Design review of an antibody Fv against the transcriptional activator HlyU

Target, HlyU from Hyphomicrobiales: MASFLSNILSIFSGGGKSAEPSGTAAEPVEHGGCLIHATPIREGSQFRLAGRIEKDVNGEVLERTFVRADVFTSMDDAVEYTVKKAQQIIDQNGPSLFADGAKSRSA

Starting Fv, numbered sequentially along each chain: VH: QVQLVQSGAEVKKPGASVKVSCKAFGYTFTKYLMHWVRQAPGQGLEWVGWINPKVGVTRYAQKFQGRVTMTRDTSISTAYMELSRLRSDDTAVYYCARGLSHSGISLGSWGQGTMVTVSS VL: DIQMTQSPSSVSASVGDRVTIACQASQYISNDLNWYQQRPGKAPQLLIYAANNLQSGVPSRFSGSGSGTDFTLTINSLQPEDFATYYCQQYLDYPLTFGGGTKLEIK

Here is the predicted structure of the unmutated complex.
């Protein structure tokens, strides 16, 4: 847990800002042994709910990405509700979210 | 309290257009998507589309593309749906509905519905 | 388009009964499923969002379960006011689509 969080904070410091051209870079959020990255997609004057969930499984970081139909006018709202959606995905899938061992897939 | 109040029933002939209004009360009108959903008599629910009232951007279900226009007037907190080239299978109750703060496409507040009847 | 199939199309039950209603998506929709109640002559009302989260003000006798493609709405201890039609709706992708409805009749 501690080493996973330390590694993720390092990744955030080095590269987390490149996903959005303006506004504040979202800080990663820890939840249920996973790290959540909110990366909403700008679509004109709106932001589409999107992000990724990472988990360290036996020394390997596995990734689950998600894009949803929901849109927001504010980047701050998009980030907030992307994090909440990710938490729901983690809580409602439980162990099955990473059980297939795929390095990266959609969730 | 959130309240959506729609315009009254309409009777139209095939080929005409109808414009339904939805006036919003009790919240910041421009903060939430406004959806339109229809229900033919005795049938289920069908999503027509939404408008973002702040910026006027719309998204329509493909089957309505080219016949539906959604607009709004932010000065009176009112959304509109216009459906053109009406045909008998457009006979339905048309609802406006507002999304939730945490999911703009989960429809938490609904208008009372507007019956649109299309008959010769 | 993602098709939503509800079963049964109607059900009769007595006050106090436990009722379950099924909803199946034609493809994976994660937990992006809402349940609505529509009483006769009224607009629909949101009961459950994100598969299993009760909307504010909804009685605790309502619950949702499922993920992926198979979902269930459960009403414990059926009350007379629960006589209505129930719809599921997916919101993973556009167009937003509803199930055909399940009419619940009280014996």
């Amino acid at each position: 847990m501690a080493s996973f969080l330390s590694n993720i904070l390092s990744i955030f410091s080095g590269g987390g800002k490149s996903a959005e051209p303006s506004g504040t870079a979202a800080e990663p959020v820890e939840h249920g042994g996973c790290l959540i990255h909110a990366t909403p997609i700008r679509e004109g004057s709106q932001f589409r709910l999107a992000g990724r969930i990472e988990k360290d499984v036996n020394g390997e970081v596995l990734e689950r990405t998600f894009v949803r139909a929901d849109v927001f006018t504010s980047m701050d709202d998009a980030v907030e509700y992307t994090v909440k959606k990710a938490q729901q995905i983690i809580d409602q899938n439980g162990p099955s979210l990473f059980a297939d061992g795929a390095k990266s897939r959609s969730a | 309290q959130v309240q959506l109040v729609q315009s009254g029933a309409e009777v139209k002939k095939p080929g005409a257009s109808v414009k339904v209004s939805c006036k919003a009360f009790g919240y910041t009108f421009t903060k939430y998507l406004m959806h339109w959903v229809r229900q033919a008599p005795g049938q289920g629910l069908e999503w027509v589309g939404w408008i973002n009232p702040k910026v006027g951007v719309t998204r329509y279900a493909q089957k309505f593309q080219g016949r539906v226009t959604m607009t709004r007037d932010t000065s009176i907190s009112t959304a509109y749906m216009e459906l053109s080239r009406l045909r008998s299978d457009d006979t339905a109750v048309y609802y406006c509905a507002r999304g939730l703060s945490h999911s703009g496409i989960s429809l938490g507040s609904w208008g009372q519905g507007t019956m649109v009847t299309v008959s010769s | 388009d993602i098709q939503m199939t509800q079963s049964p199309s109607s059900v009769s039950a007595s006050v106090g009964d436990r009722v379950t209603i099924a909803c199946q998506a034609s493809q994976y929709i994660s937990n992006d499923l809402n349940w609505y109640q529509q009483r006769p002559g009224k607009a629909p009302q949101l009961l459950i969002y994100a598969a299993n989260n009760l909307q504010s003000g909804v009685p605790s006798r309502f619950s949702g379960s499922g993920s992926g493609t198979d979902f269930t709405l459960t009403i414990n201890s059926l009350q007379p006011e629960d006589f209505a039609t129930y719809y599921c709706q997916q919101y993973l992708d556009y167009p937003l689509t509803f199930g055909g409805g399940t009419k619940l009749e009280i014996k």

All structures and binding effects described here were computed, and none should be taken as an experimental measurement.

With VH S103H, predicted binding weakened relative to the starting design. The serine, in CDR-H3, had formed a hydrogen bond to target D70, whereas the histidine variant could not be placed on the target with confidence. A ring may have been too bulky for a site that suited a small hydroxyl, and the serine stayed.

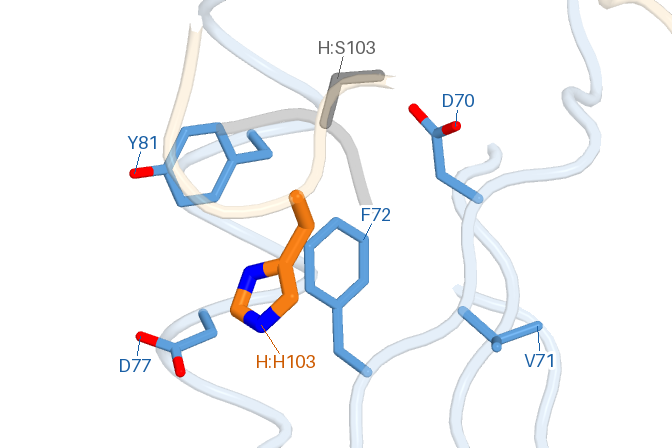
VH S103H beside target D70, V71, F72, D77 and Y81, with the old side chain in gray, the new one in orange and target residues in blue. Dashes in these pictures mark polar contacts in a single prediction; the text counts only contacts that most of the models share.

Per the model, binding moved downward after VL N52S. This CDR-L2 asparagine had been hydrogen-bonded to target Q92. Serine is also polar but is shorter, so it may have failed to reach the glutamine, although the variant gave no reliable structure in which to check. The starting sequence remained the working design.

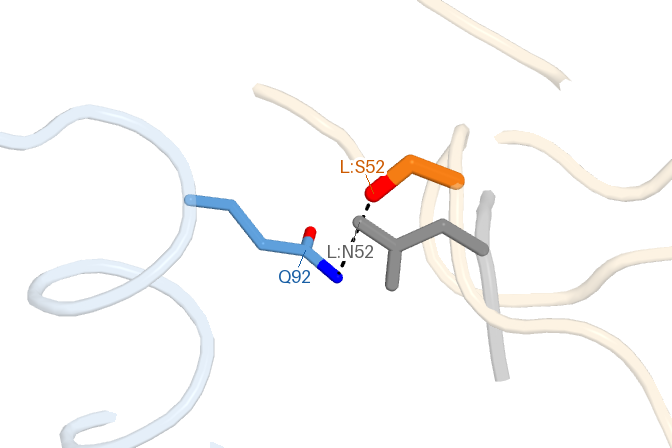
VL N52S and target Q92.

VH H102P seemed to help binding in the prediction. Proline lay against target Y81, as the histidine had, but the contacts around this CDR-H3 position shifted. VH S101 now met target Y81, VH S103 met target V71, and VH V57 met target Q46, while target D70 lost a backbone hydrogen bond from VH G104 and its contact with VH I105. Proline restricts the backbone and plausibly favored a loop shape that fitted this surface better. The substitution entered the working design.

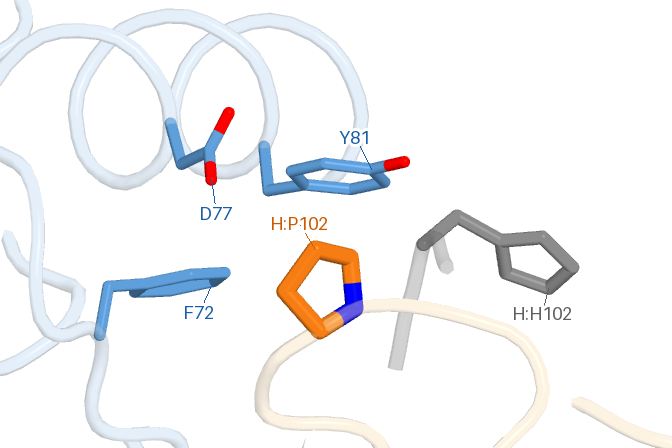
VH H102P near target F72, D77 and Y81, with the earlier binder superimposed on the new pose.

With VH R59I, modelled binding weakened. The CDR-H2 arginine had sat close to target R48, so removing a positive charge might have been expected to relieve repulsion. Isoleucine, however, found no lasting contact, and the hydrogen bonds from VH N52 to target T73 and between the backbones of VL L92 and target A69 disappeared. The arginine, which was retained, may have supported the surrounding interface enough to outweigh its charge.

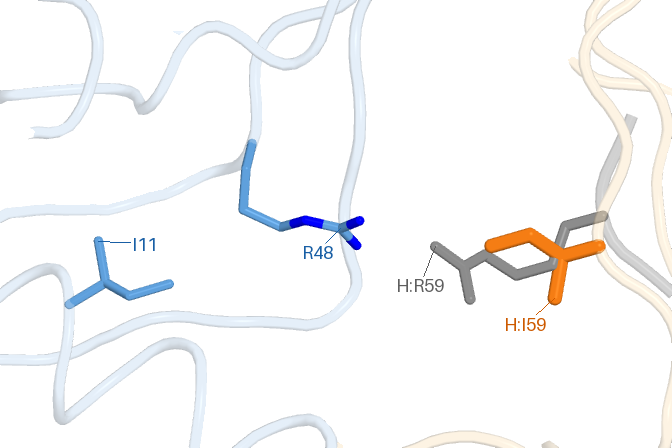
VH R59I with target I11 and R48.

After VH S103E, computed binding fell below that of the working design. The serine was by then nestled against target D70, V71 and F72, and no dependable binding arrangement emerged with glutamate. A longer, negatively charged side chain probably both crowded the site and repelled the target aspartate. The variant was set aside.

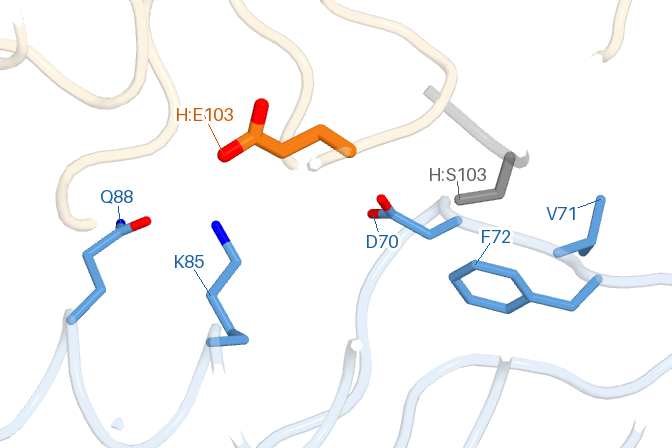
VH S103E superimposed on the earlier design's pose, with target D70, V71, F72, K85 and Q88.

VL L92F appeared to matter little for predicted binding. Both side chains at this CDR-L3 position rested on target R68. The backbone hydrogen bond to target A69 was no longer seen, while VH I105 regained contact with target D70, so the changes may have offset each other. Leucine was kept.

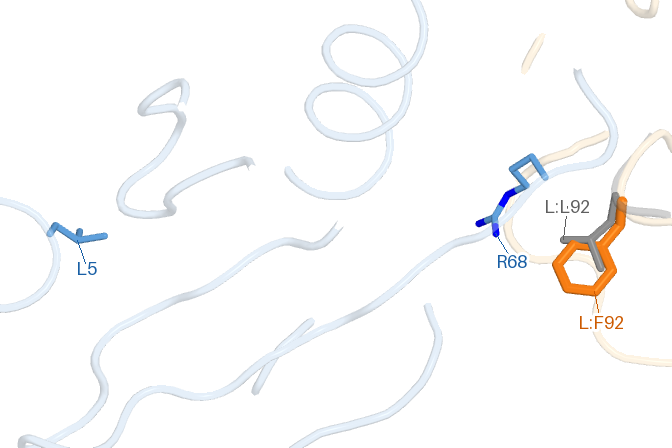
VL L92F beside target L5 and R68.

With VL N31W, predicted binding held about steady. The CDR-L1 asparagine had both touched and hydrogen-bonded to target Q92. Tryptophan gave up that bond and spread across target Q92 and N93, and VH L33 lost contact with target V71. The broader surface perhaps made up for the polar interaction, but the substitution was not carried forward.

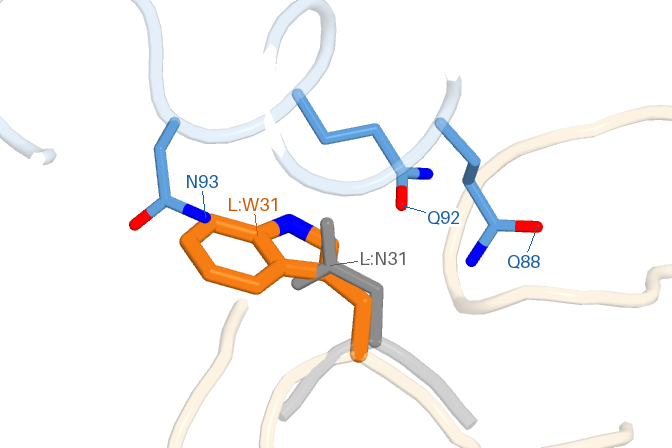
VL N31W near target Q88, Q92 and N93.

Per the model, VL D93T moved binding neither clearly up nor down. Aspartate and threonine alike only grazed target A69 from CDR-L3, suggesting that the negative charge contributed little. The contact between VH L33 and target V71 again vanished without evident cost. The working design kept its aspartate.

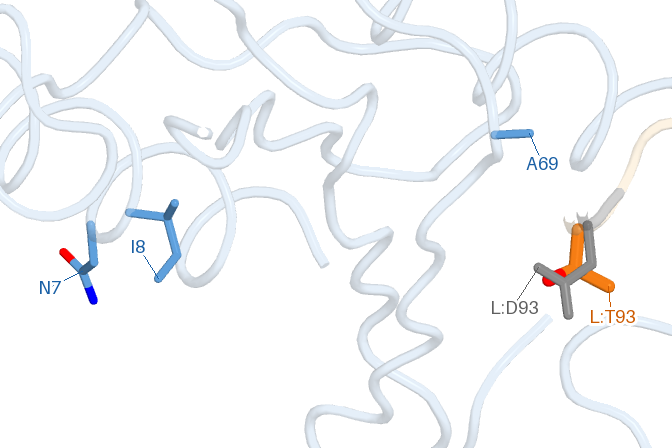
VL D93T with target N7, I8 and A69.

VL D93G seemed to hurt modelled binding. Glycine was as marginal to target A69 as aspartate had been, so the local contacts did not explain the result, though farther away VH N52 lost its hydrogen bond to target T73. Since threonine had been tolerated, added flexibility in CDR-L3 was a likelier cause than loss of charge. The variant was dropped.

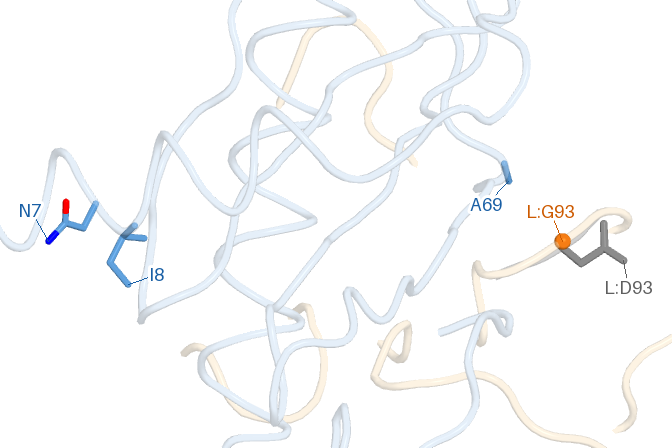
VL D93G with target N7, I8 and A69.

With VL Y94W, predicted binding improved. Like the tyrosine before it, this CDR-L3 tryptophan pressed against target A69 and hydrogen-bonded to its backbone. Elsewhere, VH L33 and VH S103 lost contact with target V71, and VL N31 lost its hydrogen bond to target Q92. These changes did not account for the gain, although the larger ring may have covered the target loop better while still supplying a hydrogen-bond donor. It joined VH H102P in the working design.

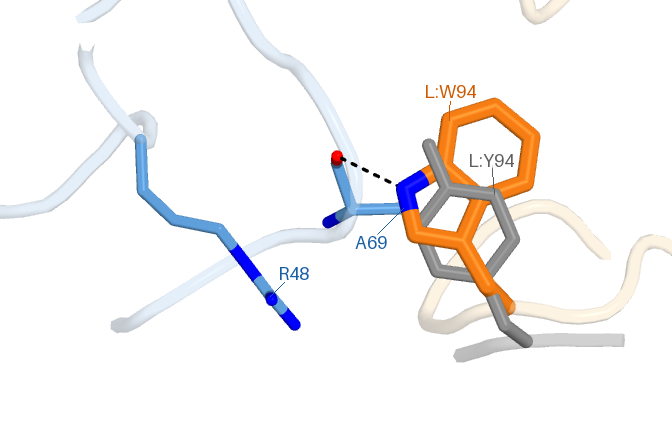
VL Y94W beside target R48 and A69.

When VH S103E was tried on this updated design, computed binding moved sharply downward. Here the serine had hydrogen-bonded to target D70 and fitted against both that residue and target F72. Glutamate again left the complex without a trustworthy structure, consistent with a poor match of size and charge, and was not adopted.

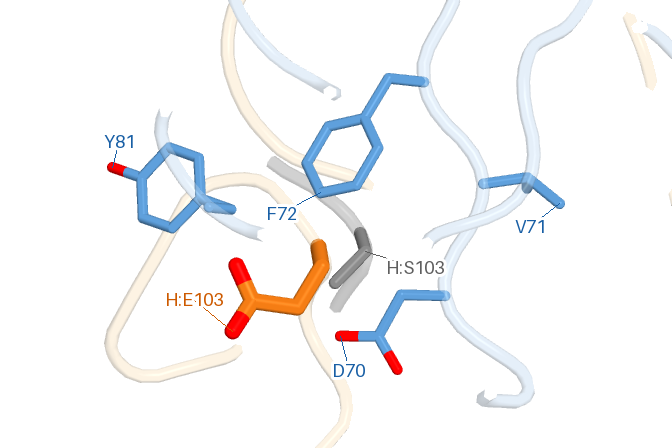
VH S103E among target D70, V71, F72 and Y81.

VL Y91W appeared to reduce binding in the model. The CDR-L3 tyrosine had only brushed target A69 and K85. Tryptophan settled against target K85, and VL N31 gained hydrogen bonds to target K85 and Q92, but the bond from VH N52 to target T73 was lost. The added bulk may have shifted the Fv toward VL contacts at the expense of VH. Tyrosine stayed.

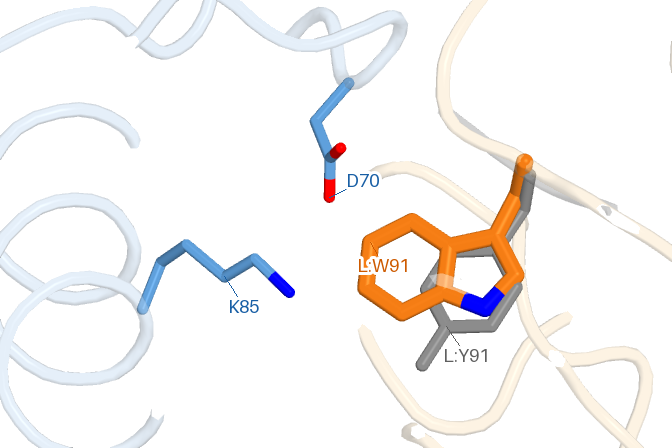
VL Y91W near target D70 and K85.

With VL D32Y, predicted binding weakened greatly. The CDR-L1 aspartate had formed salt bridges with target R68 and K85, and the variant could not be positioned reliably. A large neutral ring cannot balance those positive charges, which likely explained the loss, though crowding may have contributed. The aspartate was retained.

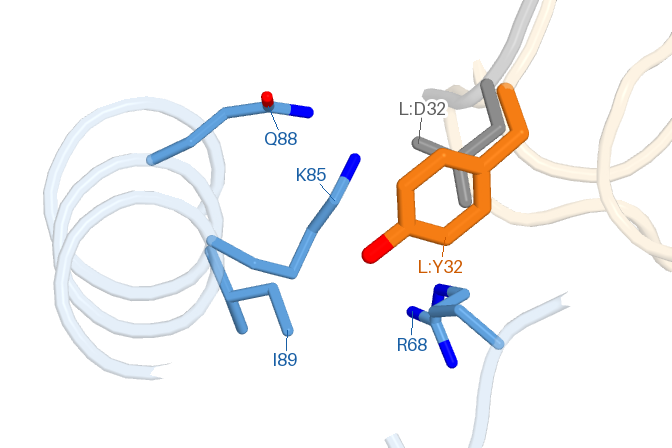
VL D32Y superimposed on the earlier design's pose, with target R68, K85, Q88 and I89.

Per the model, binding after VH S103Y fell far below that of the working design. The serine's hydrogen bond to target D70 and close fit against target F72 gave way to an uncertain placement of the Fv. Histidine, glutamate and tyrosine differ in charge but are all larger than serine, which pointed to limited room or loss of a precisely placed hydroxyl. Serine remained.

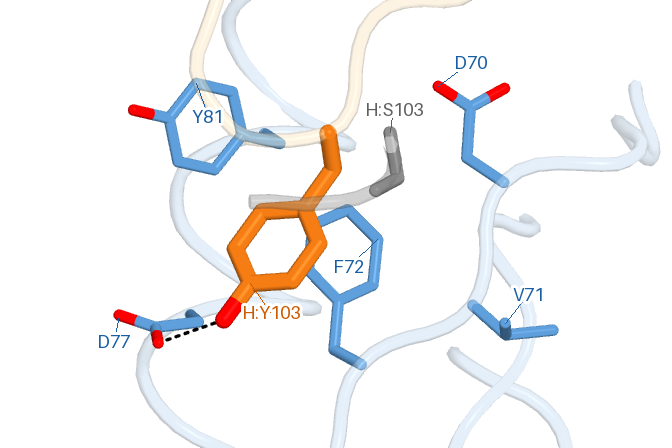
VH S103Y among target D70, V71, F72, D77 and Y81.

VL S30F seemed to strengthen predicted binding. The CDR-L1 serine had hydrogen-bonded to target R68, whereas phenylalanine lay against both target R68 and A107. An aromatic ring can sit favorably along an arginine side chain and cover an alanine methyl group, and that packing apparently outweighed the lost bond. The substitution was kept.

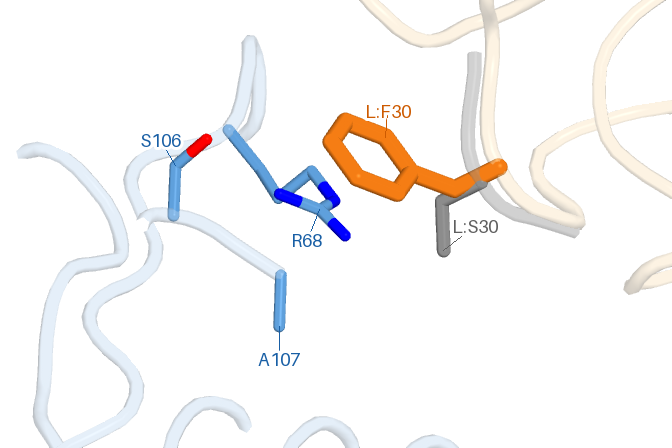
VL S30F beside target R68, S106 and A107.

The best design overall was VH H102P/VL S30F/VL Y94W. It was predicted to bind far better than the starting Fv, and its interface was modelled with confidence.

Its sequence: VH: QVQLVQSGAEVKKPGASVKVSCKAFGYTFTKYLMHWVRQAPGQGLEWVGWINPKVGVTRYAQKFQGRVTMTRDTSISTAYMELSRLRSDDTAVYYCARGLSPSGISLGSWGQGTMVTVSS VL: DIQMTQSPSSVSASVGDRVTIACQASQYIFNDLNWYQQRPGKAPQLLIYAANNLQSGVPSRFSGSGSGTDFTLTINSLQPEDFATYYCQQYLDWPLTFGGGTKLEIK

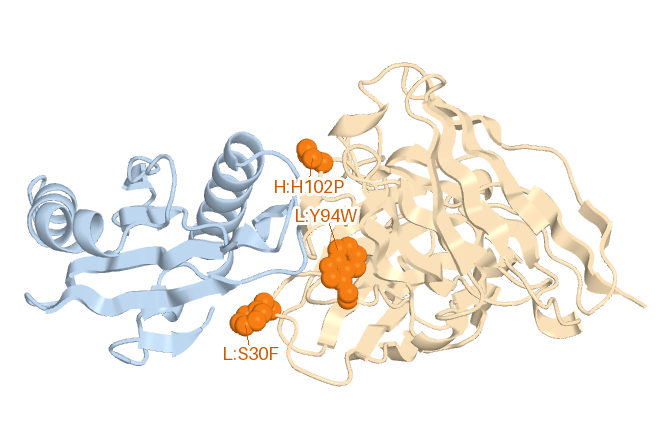
The whole complex, with the target in pale blue, the Fv in pale orange and the side chains of VH H102P/VL S30F/VL Y94W as orange spheres.

Taken together, the predictions favored a binder that gripped the target loop from R68 to T73 and reached the helical residues Y81, K85 and Q92 beside it. The most sensitive positions tested were VH 103, which called for a small hydroxyl next to target D70, and VL 32, which called for an acid paired with target R68 and K85. Gains came from proline at VH 102 against target F72 and Y81, tryptophan at VL 94 on target A69, and phenylalanine at VL 30 over target R68 and A107. Asparagine was preferred to serine at VL 52, facing target Q92. The hydrogen bond from VH N52 to target T73 also looked worth preserving, since the variants that lost it fared worse, although that position was never substituted.

The predictions disfavored large or acidic side chains at VH 103, tyrosine in place of the acid at VL 32, tryptophan at VL 91, glycine at VL 93, and isoleucine in place of VH R59, despite that arginine's positively charged neighbor on the target. Aromatic bulk helped only at particular sites, and at VL 31 and VL 92 it left predicted binding about where it had been.